How does a small binder hold a surface that is greasy in one place, positively charged in the next and lined with open backbone in a third? That is the problem posed by this site on an ACT domain-containing protein from the Cyanobacteriota/Melainabacteria group. The binder is a nanobody, a single antibody domain that reaches its target mainly through three loops, CDR1, CDR2 and CDR3. Nothing here was measured in a laboratory: the structures and the effects on binding are all computational predictions.

Target sequence: MRFTLEVTMTNSEGALERLLGRLRQRGFGILALNADVSGDYASLGARITVESMRPVEAALKQIAKLYDVEQVKVHHAEQEHAKRQNQPAELCLSL
Starting binder sequence: QVQLQESGGGLVQAGGSLRLSCAASGRIFSILLMGWYRQAPGKERELVATIDDDGNTYYADSVRGRFTIARDNAKNTVYLQMNSLNPEDTAVYYCNAKAIGYDGLTIYSYWGQGTQVTVSS

Predicted complex (target, then binder):
């Protein structure tokens, strides 16, 4: 399964490394990373594309235990694939 | 959707003790991490201690051995026992909770309003 995490966190020393390390240690492969520091340097935003045999809920439970993390939202591929799997035809594209 | 209410702050002499409490209420689905931060005047908010839903703890070096965090999952309440207090522990103490929303796809962080701890010489 492949999903995208949009993470907002404090810009603490080692915060991004702890996030990526926790994901990799728990069996979530990192396929892409885009990260930006806020204008006041207090916050870090990261968009992370993850691939794993494990469900997304397991990733969220691990990330929620990181004190640096303020907010996470799951986006894109999993949400769109779930909608298409509920449609009558697998080849039907939303217009 | 979750409200945090701190209590137990106050004025105490150096060497003394205080016990902080923080109760979570509202639409509580799953709280995975609770903790305490503090902010002294003119300083940035700093992490003090955390405890997860499995009981694993973390302490900042400045408080290790003096402070103890505990959690009552049935009451959605976290406690901070603060012993051997020093004037440098003077700060507003904030409770924090990290929870997964009802959609199962979002993590939120919730903050209390803070409780003042003042340690006098």
């Amino acid at each position: 399964m492949r999903f995208t995490l949009e993470v907002t966190m404090t810009n603490s020393e080692g915060a991004l490394e702890r996030l990526l390390g926790r994901l990799r240690q728990r069996g979530f492969g990192i396929l892409a990373l885009n990260a930006d520091v806020s204008g006041d340097y207090a916050s870090l935003g990261a968009r992370i594309t993850v691939e794993s045999m494990r469900p997304v809920e397991a990733a969220l439970k691990q990330i929620a235990k990181l004190y640096d993390v303020e907010q996470v939202k799951v986006h894109h591929a999993e949400q769109e694939h779930a909608k298409r799997q509920n449609q009558p035809a697998e080849l039907c594209l939303s217009l | 959707q979750v409200q945090l209410q701190e209590s137990g702050g106050g004025l105490v002499q150096a060497g003394g003790s205080l016990r902080l409490s923080c109760a979570a209420s509202g639409r509580i689905f799953s709280i995975l991490l609770m903790g305490w931060y503090r902010q002294a005047p003119g300083k940035e908010r700093e992490l003090v201690a955390t405890i997860d839903d499995d009981g694993n703890t973390y302490y900042a070096d400045s408080v290790r051995g003096r402070f103890t965090i505990a959690r009552d999952n049935a009451k959605n309440t976290v406690y901070l026992q603060m012993n051997s207090l020093n004037p440098e522990d003077t700060a507003v103490y904030y409770c924090n909770a990290k929870a997964i929303g009802y959609d199962g796809l979002t993590i939120y962080s919730y903050w209390g309003q803070g409780t003042q701890v003042t340690v006098s010489s």

Residues are numbered sequentially along each chain as shown, not by an antibody scheme. On the target, a helix offers Leu60, Lys61, Ala64 and Lys65, a loop offers Tyr67 and Val69, and a strand runs from Glu70 to His76. In the starting model, the binder's CDR1 leans on the helix, acidic CDR2 residues face Lys65, and CDR3 lies along the strand, pairing backbone to backbone. Each round below tests a variant of the running best, which changes only when a variant is predicted to improve on it.

Problem: I would like to ask, if you don't mind, whether Ile107→Trp, in CDR3, is bad news for the binding of the binder.

Solution: Yes, very bad news: predicted binding is far worse, and the edit is dropped. In the running best, Ile107 nestles against the target's Leu60, Ile63, Ala64 and Val72, while its backbone pairs with that of Val72. Trp107 cannot be placed with confidence, so its new contacts are unknown. A likely reason is size, since Trp is much bulkier than Ile.

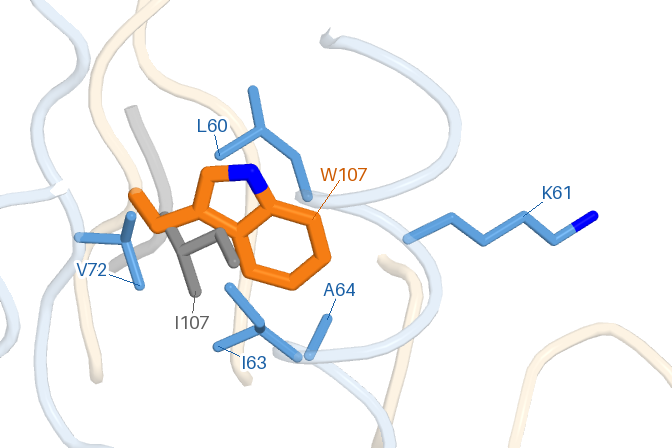
Close-up of Ile107→Trp, with the old side chain in gray, the new one in orange and target residues Leu60, Lys61, Ile63, Ala64 and Val72 in blue. Only one of the repeated predictions is pictured each time, with dashes for its possible hydrogen bonds; the text counts only contacts that most of the models share.

Problem: Describe how the variant with Leu33→Val (CDR1), Thr50→Val (CDR2) and Thr106→Val (CDR3) binds the target compared with the running best.

Solution: It is predicted to bind far more weakly than the reference, and the running best stands. Leu33 rests on the target's Lys65 and Tyr67. Thr50 only grazes Tyr67, and Thr106 only grazes Leu60, Val72 and Lys73. None of the three new valines has a reliable modelled position, so the contacts don't explain the loss, and the blame cannot be divided among the edits.

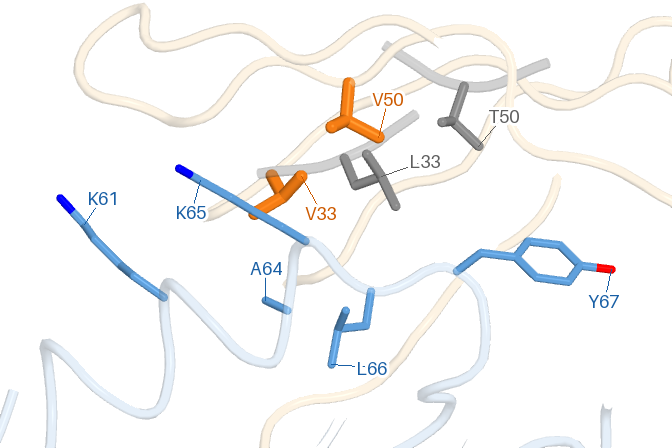
Close-up of Leu33→Val and Thr50→Val, with target residues Lys61, Ala64, Lys65, Leu66 and Tyr67.

Problem: Is Ile107→Val, in CDR3, likely to be harmful to binding?

Solution: No, likely beneficial: the prediction is better, and Val107 joins the running best. Val107 keeps its hold on the target's Leu60, Ala64 and Val72, along with the backbone pairing to Val72, and gives up only Ile63. Elsewhere, the binder's Leu32 now also touches Lys65. Val is slightly smaller than Ile and just as nonpolar, which probably suits a greasy spot with limited room.

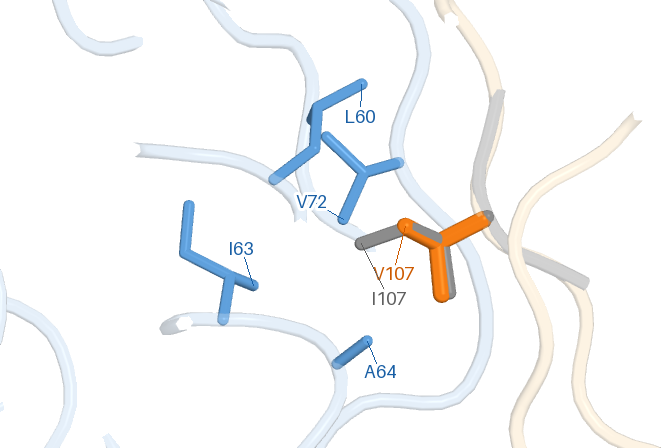
Close-up of Ile107→Val, with target residues Leu60, Ile63, Ala64 and Val72.

Problem: Does Leu33→Met, in CDR1, give this binder better affinity for the target than the running best has?

Solution: No, far poorer predicted affinity, so Leu33 stays. Leu33 covers the target's Lys65 and Tyr67, whereas Met33 keeps only Lys65. Around it, the binder's Tyr37 loses a side-chain hydrogen bond to the backbone of Tyr67, Lys98 no longer packs on Tyr67, and Leu32 leaves Lys65. In return, Asp53 forms a salt bridge with Lys61, and the Lys98 side chain bonds to the backbones of Ala64 and Leu66. These polar gains apparently don't repay the contact lost around Tyr67.

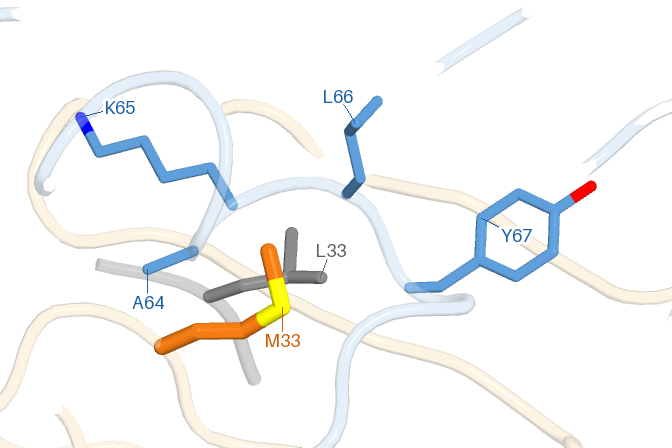
Close-up of Leu33→Met, with target residues Ala64, Lys65, Leu66 and Tyr67.

Problem: I would be grateful to learn whether the Tyr108→Asn variant, changed in CDR3, is expected to keep, gain or lose binding to the target.

Solution: It is likely to gain binding, by prediction, and Asn108 is carried forward. Tyr108 merely skims the target's Glu70 and Gln71. Asn108 makes a hydrogen bond to Gln71, a sensible match of one polar side chain with another. The gain comes even though the binder's Tyr37 loses its hydrogen bond to the backbone of Tyr67.

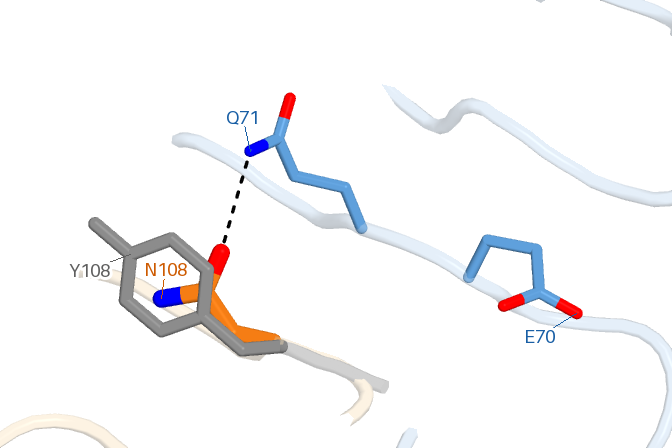
Close-up of Tyr108→Asn, with target residues Glu70 and Gln71.

Problem: I would like to ask, if you don't mind, whether Ile100→Leu, in CDR3, is bad news for the binding of the binder.

Solution: No, neither good nor bad: predicted binding is about the same, and Ile100 is retained. Both side chains pack on the target's Leu60 and Lys61. Ile and Leu are equal in size and both nonpolar, so a near tie is unsurprising. The binder's Ser109 also gains a side-chain hydrogen bond to the backbone of Glu70, with no visible benefit.

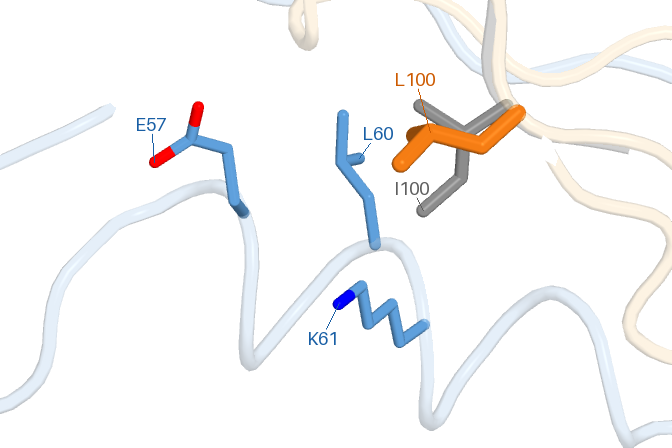
Close-up of Ile100→Leu, with target residues Glu57, Leu60 and Lys61.

Problem: Describe how the variant with Leu33→Gly (CDR1), Asp52→Asn (CDR2) and Leu105→Tyr (CDR3) binds the target compared with the running best.

Solution: It is expected to bind much more weakly than the reference, and all three edits are set aside. Gly33, with no side chain to offer, loses Leu33's contacts with the target's Lys65 and Tyr67. Asn52 only brushes Lys65, where Asp52 packed. Tyr105 keeps the backbone pairing and packing at Val74 and adds Val56. Nearby, the binder's Leu32 releases Lys61 and Lys65, Asp53 trades its salt bridge with Lys65 for one with Lys61, and Lys98 gains Ala64. Which edit does the most damage can't be told.

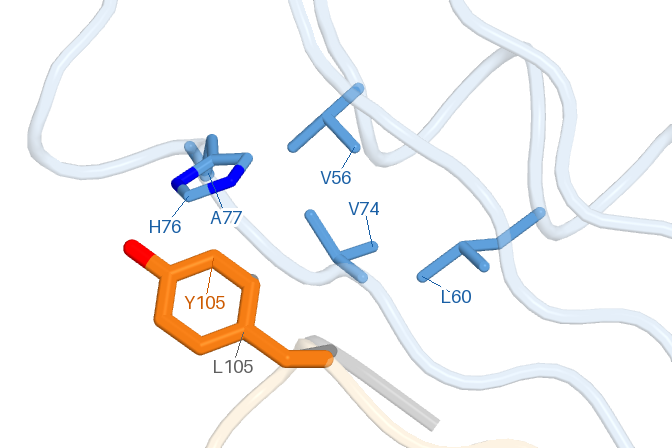
Close-up of Leu105→Tyr, with target residues Val56, Leu60, Val74, His76 and Ala77.

Problem: Is Leu32→Glu, in CDR1, likely to be harmful to binding?

Solution: No, likely neutral: the prediction barely moves, and Leu32 remains for now. Leu32 lies against the target's Lys61, Ala64 and Lys65, and Glu32 keeps the first two. An acid among lysines is well matched in charge, which may offset the lost contact with Lys65, although no salt bridge appears in this model.

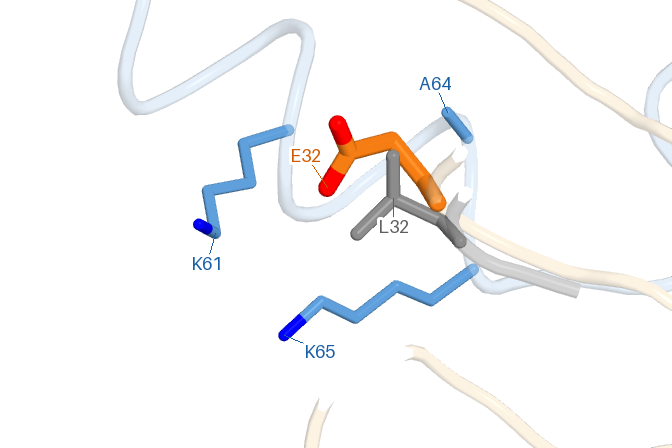
Close-up of Leu32→Glu, with target residues Lys61, Ala64 and Lys65.

Problem: Does Asp53→Met, in CDR2, give this binder better affinity for the target than the running best has?

Solution: No, much poorer affinity, according to the prediction, and Asp53 is kept. Asp53 forms a salt bridge with the target's Lys65. Met53 carries no charge to replace it and settles on nothing. The binder also loses Leu32's contact with Lys65, Lys98's salt bridge with Glu70 and Ile100's contact with Lys61. The missing negative charge is the likeliest root of the trouble.

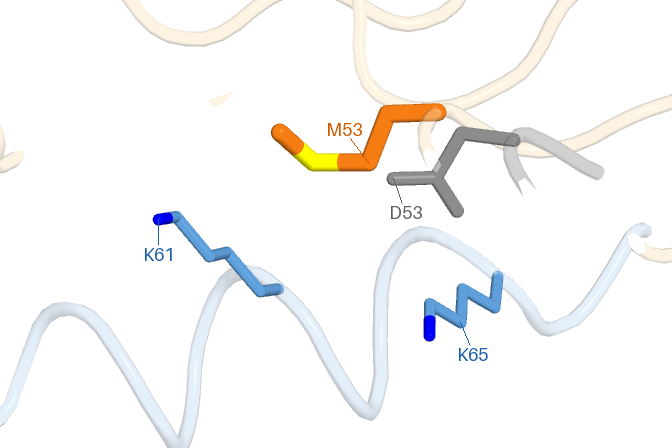
Close-up of Asp53→Met, with target residues Lys61 and Lys65.

Problem: I would be grateful to learn whether the Lys98→Leu variant, changed in CDR3, is expected to keep, gain or lose binding to the target.

Solution: It is likely to lose binding, and by a large margin in the prediction, so Lys98 stays. Lys98 does several jobs: it packs on the target's Tyr67 and Val69, its side chain hydrogen-bonds to the backbone of Val69, and it forms a salt bridge with Glu70. Leu98 has no trustworthy modelled position, but a nonpolar side chain can supply neither the charge nor the hydrogen bond.

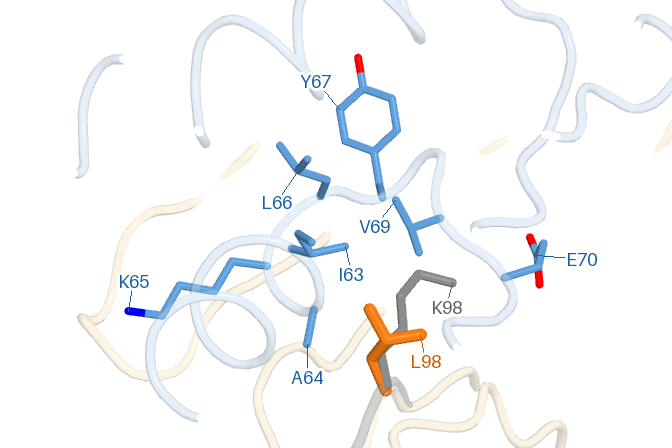
Close-up of Lys98→Leu, the variant laid onto the earlier design's pose, with target residues Ile63, Ala64, Lys65, Leu66, Tyr67, Val69 and Glu70.

Problem: I would like to ask, if you don't mind, whether Thr106→Ser, in CDR3, is bad news for the binding of the binder.

Solution: No, neither good nor bad: the computed binding is about equal, and Thr106 is left in place. Thr106 has only glancing contact with the target's Leu60, Val72 and Lys73, and Ser106 still grazes the first two. Ser is a slightly smaller relative of Thr, so little changes at a position that contributes little contact.

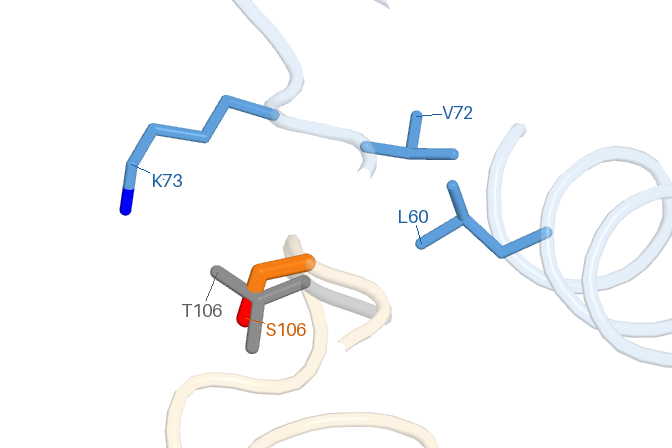
Close-up of Thr106→Ser, with target residues Leu60, Val72 and Lys73.

Problem: Describe how the Ile100→Tyr variant, changed in CDR3, binds the target compared with the running best.

Solution: It is predicted to bind far more weakly than the reference, and Ile100 stays. Tyr100 holds on to the target's Leu60 but lets go of Lys61. Leu32 loses Lys65, and Leu33 and Tyr58 both lose Tyr67. New contacts do form: salt bridges from Asp52 to Lys65 and from Asp53 to Lys61, and packing of Thr106 on Gln71. They seem not to compensate. Tyr is larger and more polar than Ile or Leu, which may be why it disturbs this spot.

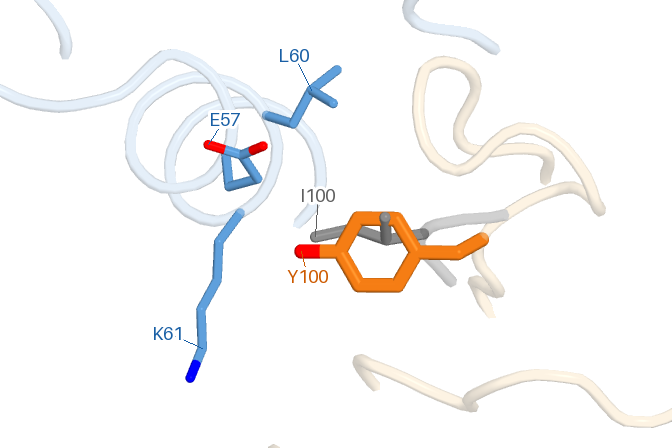
Close-up of Ile100→Tyr, with target residues Glu57, Leu60 and Lys61.

Problem: Is the combination of Phe29→Tyr and Leu32→Glu, both in CDR1, with Ser109→Thr, in CDR3, likely to be harmful to binding?

Solution: No, likely beneficial: the prediction is better, and all three edits enter the running best. Phe29 has no lasting contact, while Tyr29 packs on the target's Glu57 and hydrogen-bonds to it. Glu32 gives up Lys65 but keeps Lys61 and Ala64, now with a salt bridge to Lys61. Thr109 keeps its packing and backbone pairing at Glu70, while its side chain bonds to that residue's backbone instead of its side chain. Lys98 loses its salt bridge with Glu70. The new polar and charged contacts plausibly help, but the gain belongs to the set. Leu32→Glu alone was predicted neutral in an earlier round.

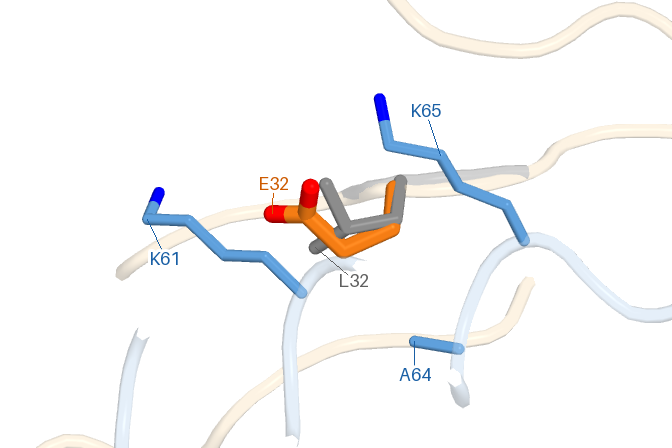
Close-up of Leu32→Glu, with target residues Lys61, Ala64 and Lys65.

Problem: Does Leu33→Thr, in CDR1, give this binder better affinity for the target than the running best has?

Solution: No, poorer predicted affinity, and Leu33 is kept. Thr33 gains a side-chain hydrogen bond to the backbone of the target's Ala64 but loses the packing on Lys65 and Tyr67. Other contacts go too: Asp52 with Lys65, Tyr58 with Tyr67 and Lys98 with Val69. Thr is smaller and more polar than Leu, so it probably covers this patch less well.

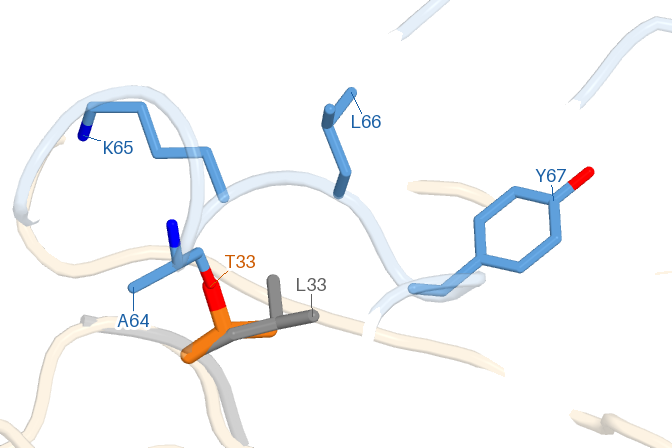
Close-up of Leu33→Thr, with target residues Ala64, Lys65, Leu66 and Tyr67.

Problem: I would be grateful to learn whether the Ser30→Ala variant, changed in CDR1, is expected to keep, gain or lose binding to the target.

Solution: It is likely to keep it, with predicted binding about unchanged, and Ser30 remains. Ser30 just skims the target's Lys61, and Ala30 has no steady contact at all. With so little contact to lose, a small effect makes sense.

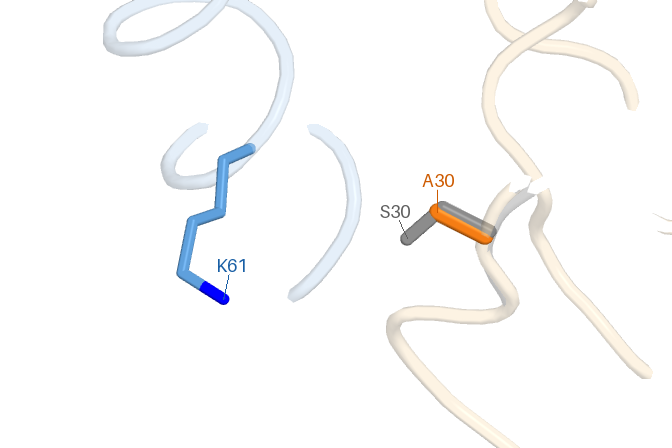
Close-up of Ser30→Ala, with target residue Lys61.

Problem: I would like to ask, if you don't mind, whether Ser30→Asp (CDR1), Tyr58→Phe (CDR2) and Leu105→Asp (CDR3) together are bad news for the binding of the binder.

Solution: No, neither good nor bad: the set is predicted to bind about as well, and the running best is unchanged. Asp30 sits near the target's Glu57, and two negative charges tend to repel. Phe58 still packs on Tyr67. Asp105 retains the backbone pairing and packing at Val74 and exchanges packing on His76 for a hydrogen bond to it. Small gains and losses may cancel here, but the set cannot show each edit's share.

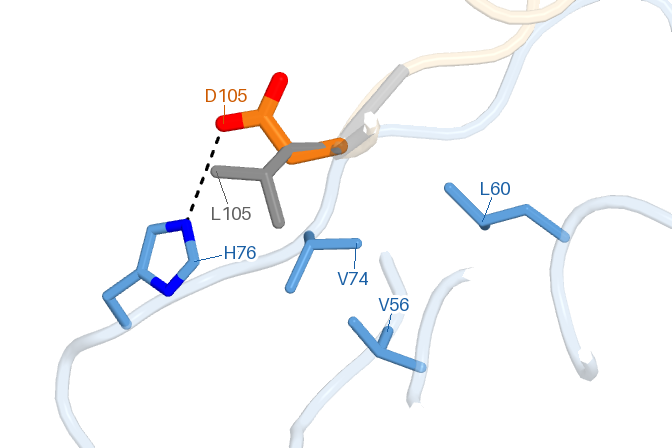
Close-up of Leu105→Asp, with target residues Val56, Leu60, Val74 and His76.

Problem: Describe how the Leu33→Met variant, changed in CDR1 and now tested in the updated running best, binds the target compared with that reference.

Solution: It is predicted to bind more weakly than the reference, so Leu33 holds its place again. This time Met33 keeps both Lys65 and Tyr67 on the target and even adds Leu66. The one listed loss is Lys98's packing on Val69. These contacts don't fully account for the drop, though Met does worse than Leu in both backgrounds.

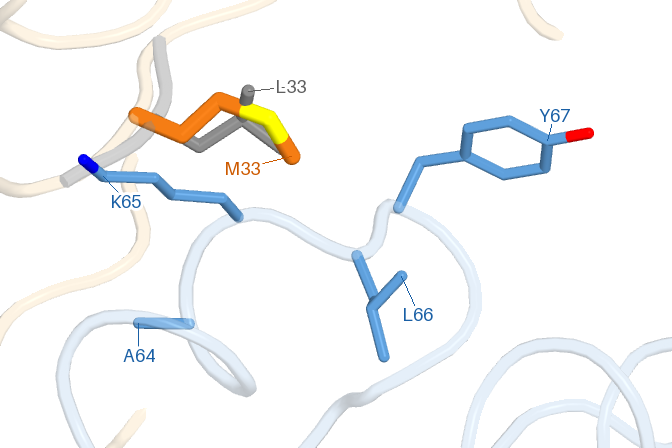
Close-up of Leu33→Met in the updated design, with target residues Ala64, Lys65, Leu66 and Tyr67.

Problem: Is Thr109→Ser, in CDR3, likely to be harmful to binding?

Solution: No, likely neutral: predicted binding is about the same, and Thr109 stays. Ser109 preserves the backbone pairing and packing at the target's Glu70, and its side chain bonds to the Glu70 side chain instead of the backbone. Lys98 regains its salt bridge with Glu70. Both residues are small and carry a hydroxyl, so they appear interchangeable here. That hints that Thr109 adds little to the gain of the set that introduced it.

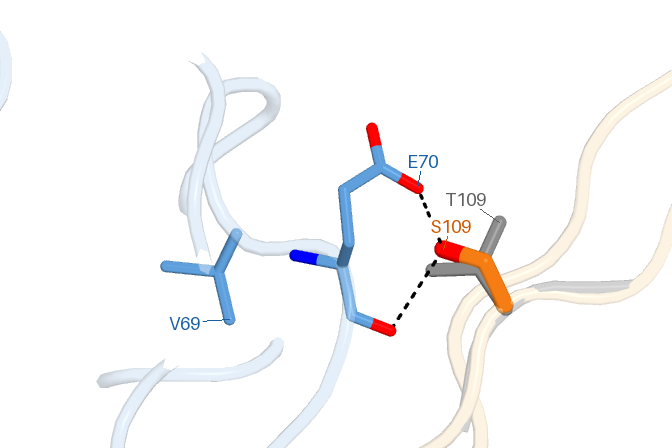
Close-up of Thr109→Ser, with target residues Val69 and Glu70.

The rounds end here. The overall best is the running best carrying Tyr29, Glu32, Val107, Asn108 and Thr109. It is predicted to bind far better than the starting design, with a confidently modelled interface.

Final binder sequence: QVQLQESGGGLVQAGGSLRLSCAASGRIYSIELMGWYRQAPGKERELVATIDDDGNTYYADSVRGRFTIARDNAKNTVYLQMNSLNPEDTAVYYCNAKAIGYDGLTVNTYWGQGTQVTVSS

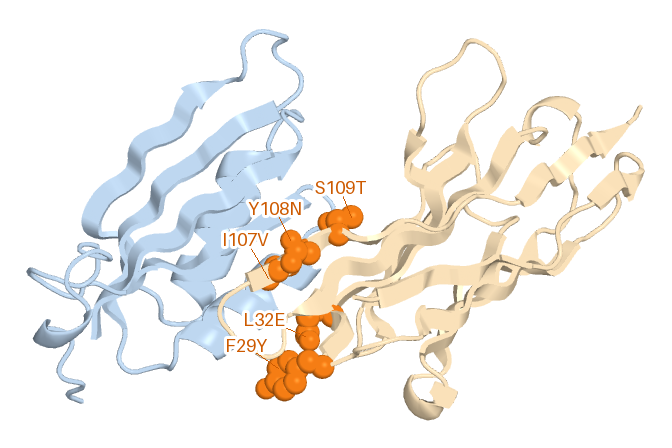
The whole final complex, with the target in pale blue, the binder in pale orange and the side chains that differ from the start shown as orange spheres.

What, then, does this target want from a binder? The predictions favor a compact, nonpolar side chain at 107, against Leu60, Ala64 and Val72: Val beats Ile, and Trp fares badly. At 100, beside Leu60 and Lys61, Ile and Leu serve equally, while Tyr is best avoided. Position 33 favors Leu over Met or Thr; Val and Gly also appear in failing sets, though other edits share the blame.

Charge matters as well. The predictions favor keeping Asp53 opposite Lys65, and Lys98 where it reaches Tyr67, Val69 and Glu70; an uncharged side chain at either position costs a great deal. At 108, Asn suits Gln71 better than Tyr does. Tyr29 beside Glu57 and Glu32 beside Lys61 look promising, but their benefit is shown only as part of a set. Position 109 accepts Ser or Thr beside Glu70, and 106 accepts the same pair. Position 30 tolerates Ala, and 105 tolerates Asp, at least within a set, while backbone pairing with Val74 persists. The broad lesson is to keep the greasy contacts snug, answer the lysines with acids, and not expect a new polar contact to make up for lost packing.